Side-chain changes in a minibinder against a DUF2000 domain-containing protein

The starting design was a 68-residue minibinder that laid two helices and their adjoining loops against a DUF2000 domain-containing protein. Nothing was measured: all structures and effects on binding described here were computed.

Target sequence: MFDTKIALIVRNDLATWQRLNVVAFLATGIASAVPEMLGKPYIDANGYEYGNMLGQPMLVFEGDLSGLQKAHRKAIEQDLTIIPYVHAMFSTGNDEDNRAVFLAEDANQLNLVGLALRGPKKAVDKAIKGLSLHQ

Starting binder sequence: SPPEFSLAKMIKYYELFNALDDDDDDDDDELEDLILDAANYYYDLYFYGLNGDYKPDFDEDEIEAALA

Modelled complex:
């Protein structure tokens, strides 16, 4: 049982395929930031070994831009683990271009479409207050 | 079943948490903290499959009465 929790947040005006893509990339960011939370490889009944996934649960929330920006500010104040996803990243073709478009953002008003937070349970909960669990 | 009950209770307490006023002093709100204690208790029960040895450190009836 972990003393921390992970919240993944998607902007509520995204199409379904965008929400799925954002959640997928945010989850890889969390896994990279906290590799000690990775689970063991899966083994089937015949003994075949597969890959692994994160061993800590993740909740998915949704909200509007102002809600994501509020969560972002609170997350910085609480020194949480933060993985951002901005709208401009939908229009890039590689990791280098993602970094360039992110650097070009107004850091005080990121055009977020997704955000992943990890840290102490109540700190994460308070940062995401007002956001809804995704249906 | 017990997992579906824990999930429903976790969701209930997250919704109650969101219904409280959004004040910059929320960190000192005793009711807010109690609601989060309840939410996180059911979060742990649901995701970690815990049993009766995992005892709550909050009074659920008191929280529900205060919110009724």
């Amino acid at each position: 049982m972990f003393d921390t929790k992970i919240a993944l947040i998607v902007r509520n005006d995204l199409a379904t395929w965008q929400r799925l893509n954002v959640v997928a990339f945010l989850a890889t960011g969390i896994a990279s930031a906290v590799p000690e939370m990775l689970g063991k490889p899966y083994i089937d009944a015949n003994g075949y070994e597969y890959g692994n996934m994160l061993g800590q649960p993740m909740l998915v929330f949704e909200g509007d831009l102002s809600g994501l920006q509020k969560a972002h500010r609170k997350a910085i104040e609480q020194d949480l683990t933060i993985i951002p996803y901005v709208h401009a990243m939908f229009s890039t073709g590689n990791d280098e271009d993602n970094r360039a478009v992110f650097l070009a953002e107004d850091a005080n008003q990121l055009n977020l479409v997704g955000l992943a937070l990890r840290g102490p349970k109540k700190a994460v909960d308070k940062a995401i207050k007002g956001l809804s669990l995704h249906q | 079943s017990p997992p579906e009950f824990s999930l429903a209770k976790m969701i209930k307490y997250y919704e109650l948490f969101n219904a409280l006023d959004d004040d910059d002093d929320d960190d000192d709100d005793e009711l807010e903290d109690l609601i989060l204690d309840a939410a996180n208790y059911y979060y742990d029960l649901y995701f970690y499959g815990l049993n009766g040895d995992y005892k709550p450190d909050f009074d659920e009836d008191e929280i529900e009465a205060a919110l009724a």

The binder's first helix presented Tyr14, Phe17 and Asn18. Its second set acidic side chains against a lysine-rich target helix, then placed aromatic rings on target Met1, Phe2, Pro57 and Leu59. Each variant was made from the best design so far, called the baseline, and compared with it.

The first variant, D33T, replaced an aspartate that formed a salt bridge with target Lys126. There was reason to expect weaker binding. Thr33 only grazed target Lys122, and despite added packing elsewhere, binder Asn18 and Leu20 lost hydrogen bonds. Losing a negative charge beside the lysines probably contributed, and the starting design remained the baseline.

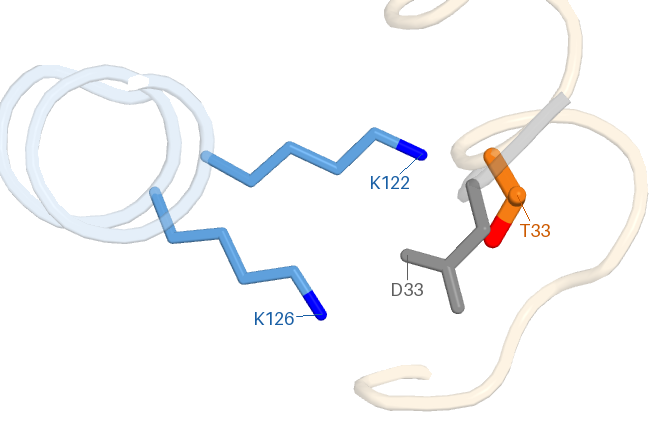
D33T beside target Lys122 and Lys126, with the old side chain gray, the new one orange and target residues blue. Only one of the repeated predictions is pictured each time, with dashes for its possible hydrogen bonds; some don't hold up in repeat predictions, and the text doesn't count them.

Next came D22Q, L36Y, F47I and Y48I. Binder Asp22 had paired with target Lys70, Leu36 had rested on the target helix, and both rings had touched target Pro57. These changes were expected to weaken binding greatly. The variant could not be placed reliably, so its contacts offered no explanation.

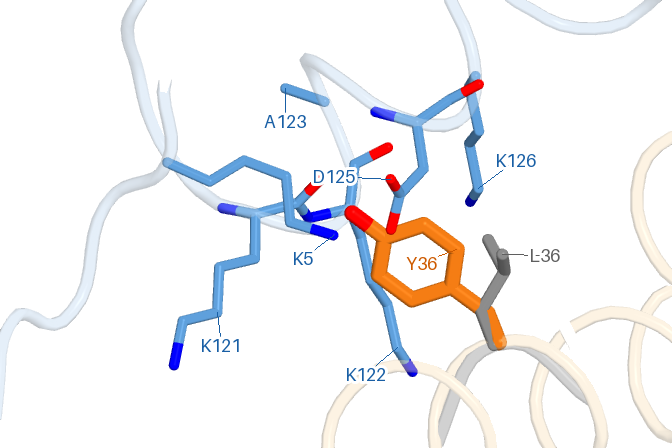
L36Y, overlaid on the earlier design's pose, near target Lys122, Asp125 and Lys126.

F17Q, N40E, F47Y and Y48W altered a ring lying along the target helix, an asparagine hydrogen-bonded to target Lys5 and Asp125, and the rings over target Pro57. In the prediction, this variant performed far worse than the baseline. Its position was uncertain, though a glutamate facing target Asp125 may have been repelled.

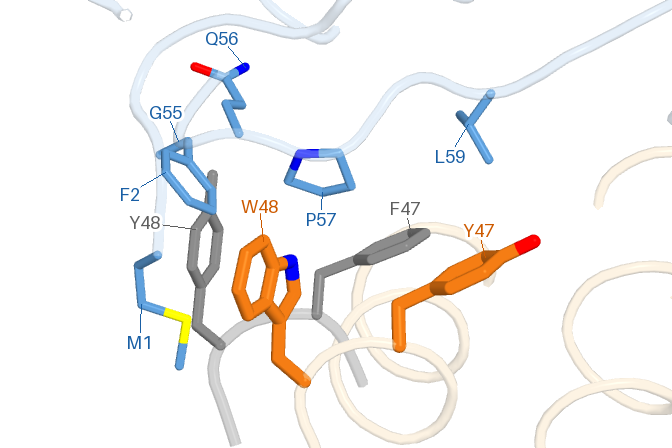
Y48W and F47Y near target Met1, Phe2, Pro57 and Leu59.

Another variant combined Y14H, L36R, N40G and Y43F. Binder Tyr14 and Asn40 had hydrogen-bonded to target Lys5 and Asp125, while the leucine and the other tyrosine lay against target lysines. The model gave reason to expect much weaker binding. No dependable arrangement emerged, perhaps because the hydrogen-bond network was disturbed and arginine brought positive charge to the lysines.

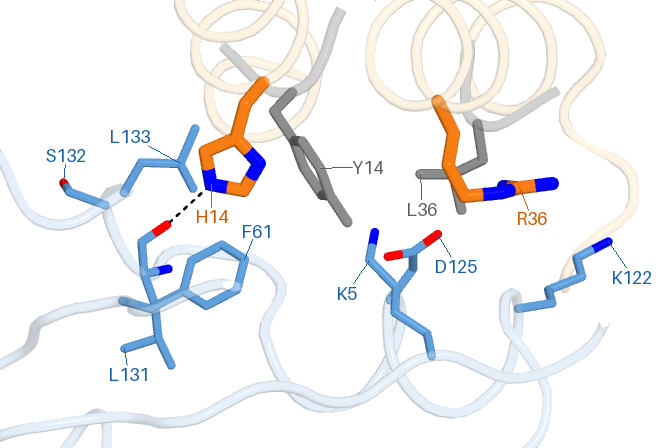
Y14H and L36R near target Lys5, Phe61, Lys122 and Asp125.

D22L, D33N and D44N removed the partners of target Lys70, Lys126 and Lys121, while N40P replaced the asparagine beside target Asp125. Together they were expected to weaken binding sharply. The binding mode was unresolved. Proline tends to break helices and could have compounded the loss of salt bridges.

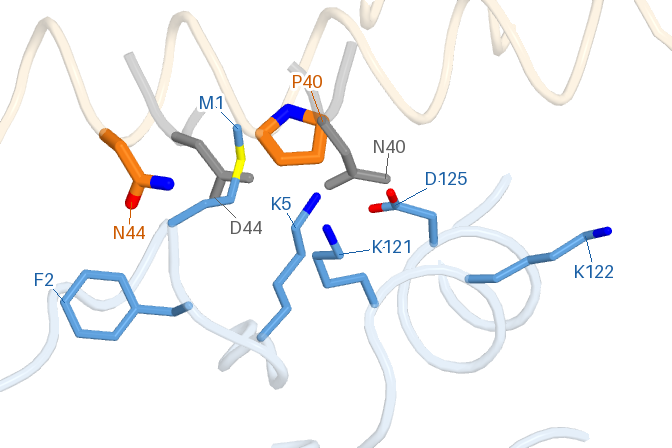
N40P and D44N near target Met1, Lys5, Lys121 and Asp125.

L20F, D27L, L36I and Y48L changed, respectively, a leucine whose backbone bonded to target Lys129, an aspartate without a steady partner, the leucine on the target helix, and the ring on target Phe2. The computed performance fell far below the baseline. With no trustworthy placement, the cause stayed open.

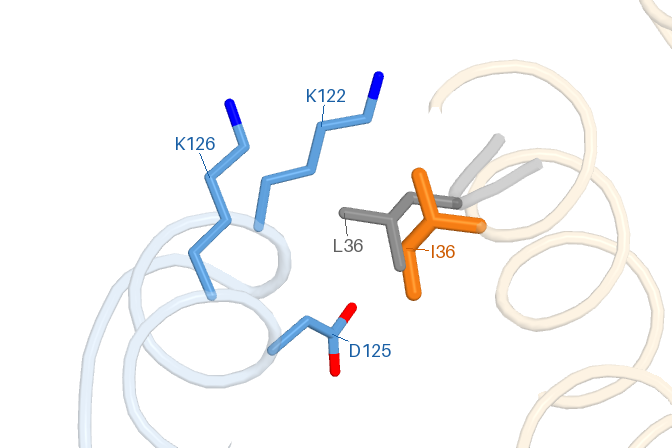
L36I near target Lys122, Asp125 and Lys126.

Y43H alone replaced a tyrosine nestled against target Lys5, Leu59 and Lys121. Weaker binding was to be expected. Histidine kept the first two contacts but no longer reached Lys121, suggesting that the smaller, more polar ring covered this surface less well.

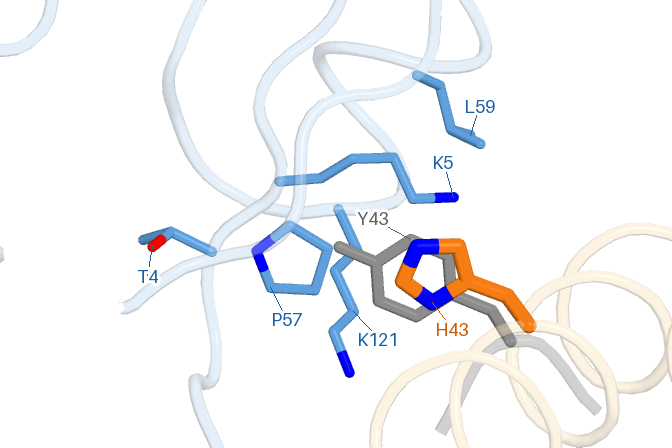
Y43H near target Lys5, Leu59 and Lys121.

Y14N, L36E, F47M and Y54R spanned the interface: the first two positions had touched target Asp125, the third target Pro57 and Leu59, and the fourth target Met1. The set was predicted to weaken binding severely. No clear pose resulted, possibly because so much nonpolar and aromatic surface was removed at once.

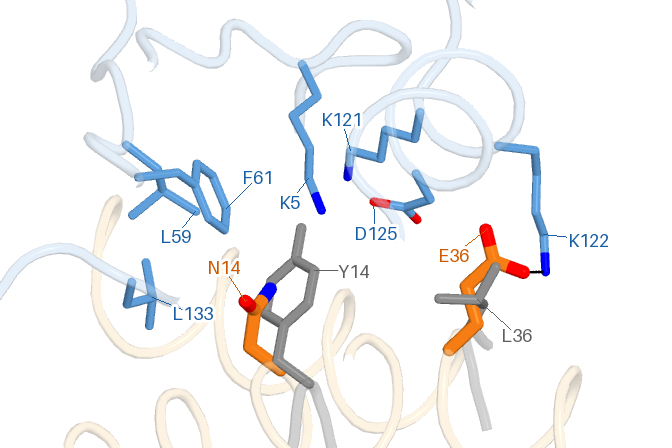
Y14N and L36E near target Lys5, Leu59, Lys122 and Asp125.

M10V, N18W, L36D and D37Y followed. Binder Met10 had brushed target Leu59, Asn18 had bonded to the target backbone at Gly130 and Leu131, and binder Leu36 and Asp37 had met target Lys122. As modelled, the variant did far worse than the baseline. Its placement was doubtful, and lost packing, hydrogen bonds or charge pairing could each have contributed.

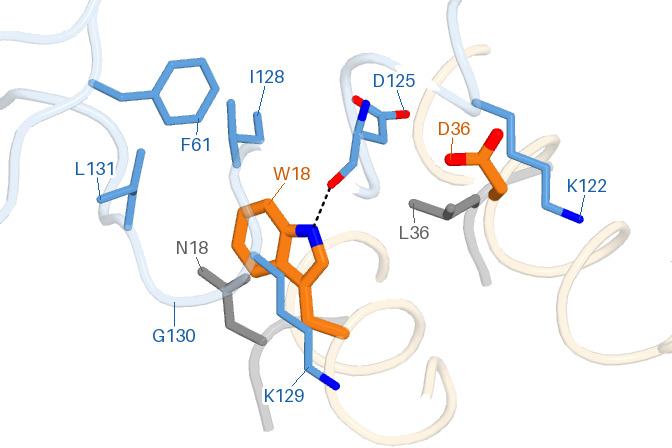
N18W and L36D near target Lys122, Asp125, Gly130 and Leu131.

D26N and D27E, at positions lacking steady contacts, came with E32M, at a salt bridge to target Lys129, and L36F, on the target helix. There was reason to expect weaker binding. Met32 lay against target Lys129 without pairing charges, and Phe36 kept leucine's neighbors. Binder Phe17 shifted its contacts, while Tyr14 lost its hold on target Asp125. The new packing apparently did not repay the lost polar interactions.

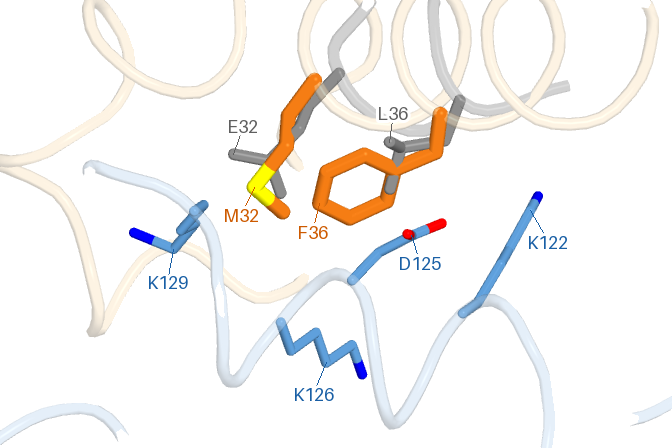
L36F and E32M near target Lys122, Asp125, Lys126 and Lys129.

I11V, L20E, L36V and D44E affected a faint contact with target Leu133, a backbone bond to target Lys129, packing on the target helix and a salt bridge to target Lys121. They were expected to weaken binding greatly. Although most were chemically mild, no reliable complex was obtained to show why.

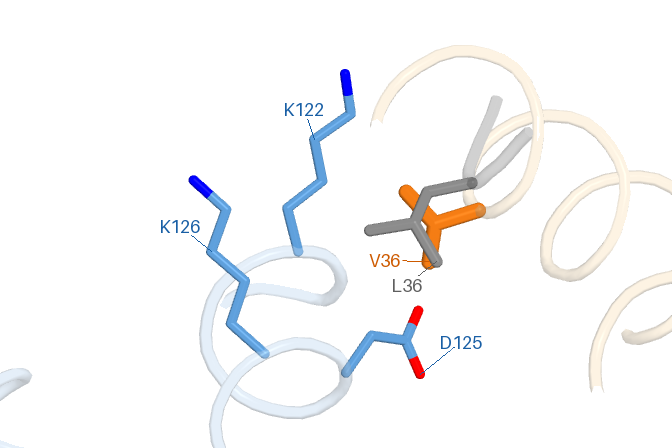
L36V near target Lys122, Asp125 and Lys126.

A39I enlarged a second-helix alanine that had no lasting contact with the target. The variant was predicted to perform better than the baseline. Ile39 only skimmed target Lys5 and Asp125, but binder Tyr14 gained packing against target Ile128 and Leu133. The added bulk may have helped seat that tyrosine, outweighing the loss of binder Asp33's salt bridge and Asp21's backbone hydrogen bond. This became the baseline.

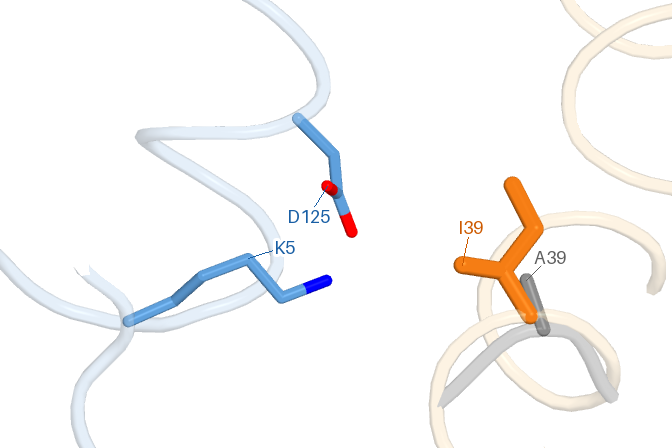
A39I near target Lys5 and Asp125.

P2E and L16D, at positions without steady contacts, were combined with D21E and D33E, where the aspartates now only grazed target Lys129 and Lys122. The set was expected to improve binding. Binder Glu33 formed salt bridges with target Lys122 and Lys126, and Glu21 restored the backbone bond to target Lys129. Glutamate's longer reach plausibly helped, although no change was tested alone. All four were carried forward.

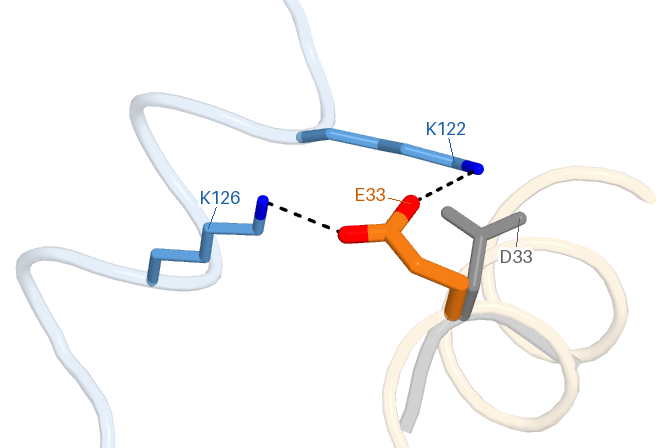
D33E near target Lys122 and Lys126.

D22P, E33K, Y43F and Y48V replaced two acids paired with target lysines and the tyrosines on target Leu59 and Pro57. There was reason to expect far weaker binding. Pro22 had no steady partner, Lys33 faced the like charge of target Lys122, and Val48 touched only target Phe2. Binder Phe43 kept its packing, so the other changes seemed likelier causes.

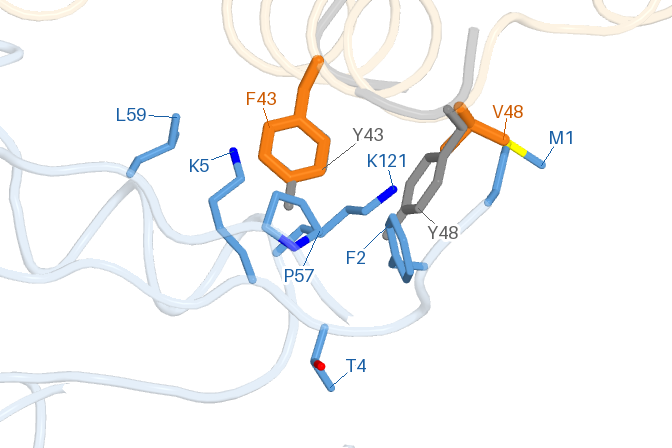
Y43F and Y48V near target Met1, Phe2, Pro57 and Leu59.

E30K reversed the charge of a second-helix glutamate with no regular target contact. In the model, it performed far worse than the baseline, and its pose was uncertain. Direct contacts did not explain this, though a new positive charge might have disfavored the lysine-rich site or unsettled the binder's helix.

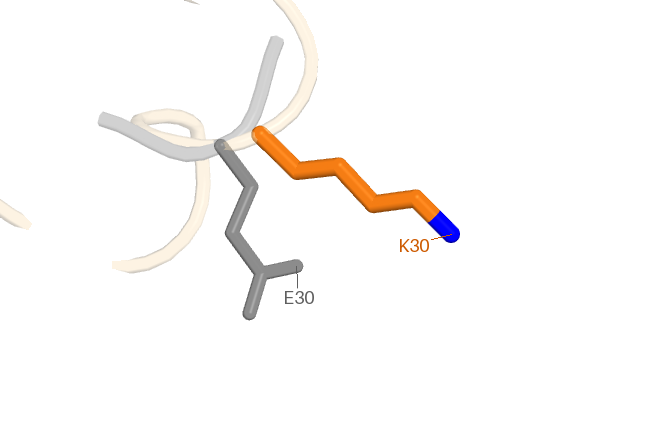
E30K, with no target residue close enough to draw.

N18D, E32D, D37T and Y48D changed the partners of target Gly130, Lys129, Lys122 and Phe2, respectively. Much weaker binding was to be expected. Binder Asp32 kept its salt bridge, but Thr37 offered only a hydrogen bond. Asp18 traded its bonds to the target backbone for one to target Ser132, Asp48 lost packing on target Phe2 and Pro57, and binder Tyr54 left target Met1. These losses probably added up.

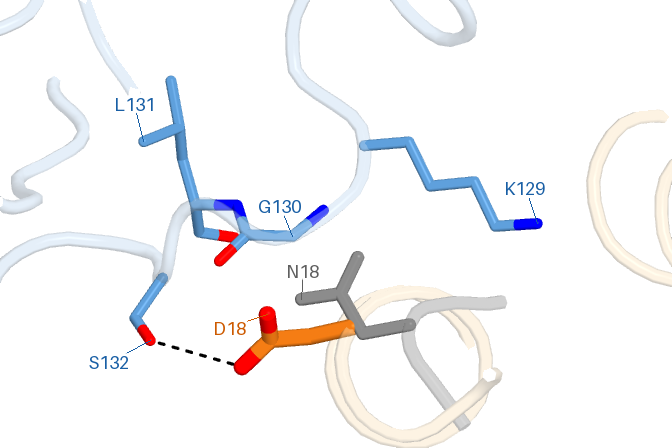
N18D near target Lys129, Gly130, Leu131 and Ser132.

D23S, D28T, D29A and D57T neutralized aspartates in the loops and second helix, none in steady contact with the target. They were expected to improve binding, and were kept. The new residues made no steady contacts either, and binder Asp22 lost its bridge to target Lys70, so contacts did not explain the gain. Less repulsion within the acidic binder was one possibility.

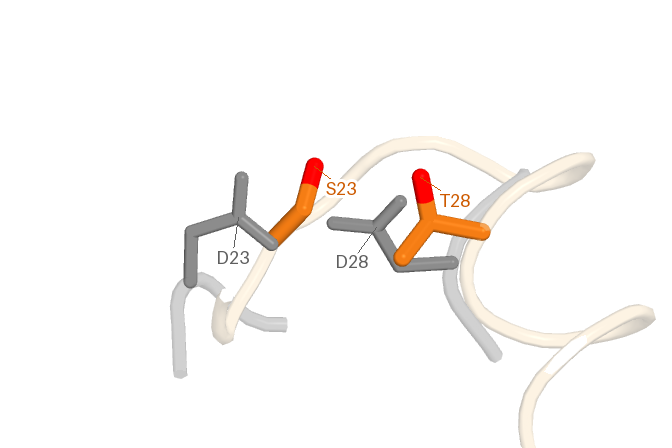
D23S and D28T, with no target residue close enough to draw.

That variant was the best overall, with predicted binding far better than the start. It carried P2E, L16D, D21E, D23S, D28T, D29A, D33E, A39I and D57T.

Final binder sequence: SEPEFSLAKMIKYYEDFNALEDSDDDDTAELEELILDAINYYYDLYFYGLNGDYKPTFDEDEIEAALA

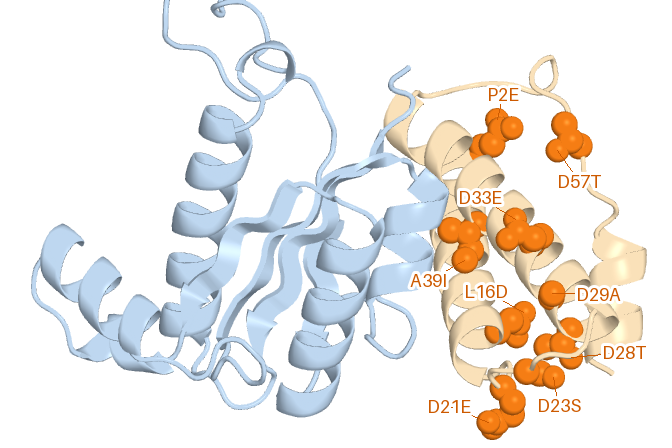
The final complex, with the target pale blue, the binder pale orange and side chains that differ from the start as orange spheres.

For this target, the predictions favored a binder with Tyr14 and Asn40 hydrogen-bonded to target Lys5 and Asp125, and an amide at binder position 18 to meet the target's loop backbone. Around these, they favored binder Phe17 and Leu36 on the target helix, isoleucine over alanine at 39, and large aromatic rings at 43, 47 and 48 over the patch formed by target Met1, Phe2, Pro57 and Leu59. Acids at binder positions 22, 32, 33, 37 and 44 suited the target's lysines, with glutamate at 33 reaching both Lys122 and Lys126.

The predictions disfavored shrinking those rings, neutralizing the paired acids, and adding positive charge at binder positions 30, 33 or 36, whereas some aspartates without target partners could be spared. Most changes came in groups, so these preferences were firmer as a pattern than at any single position.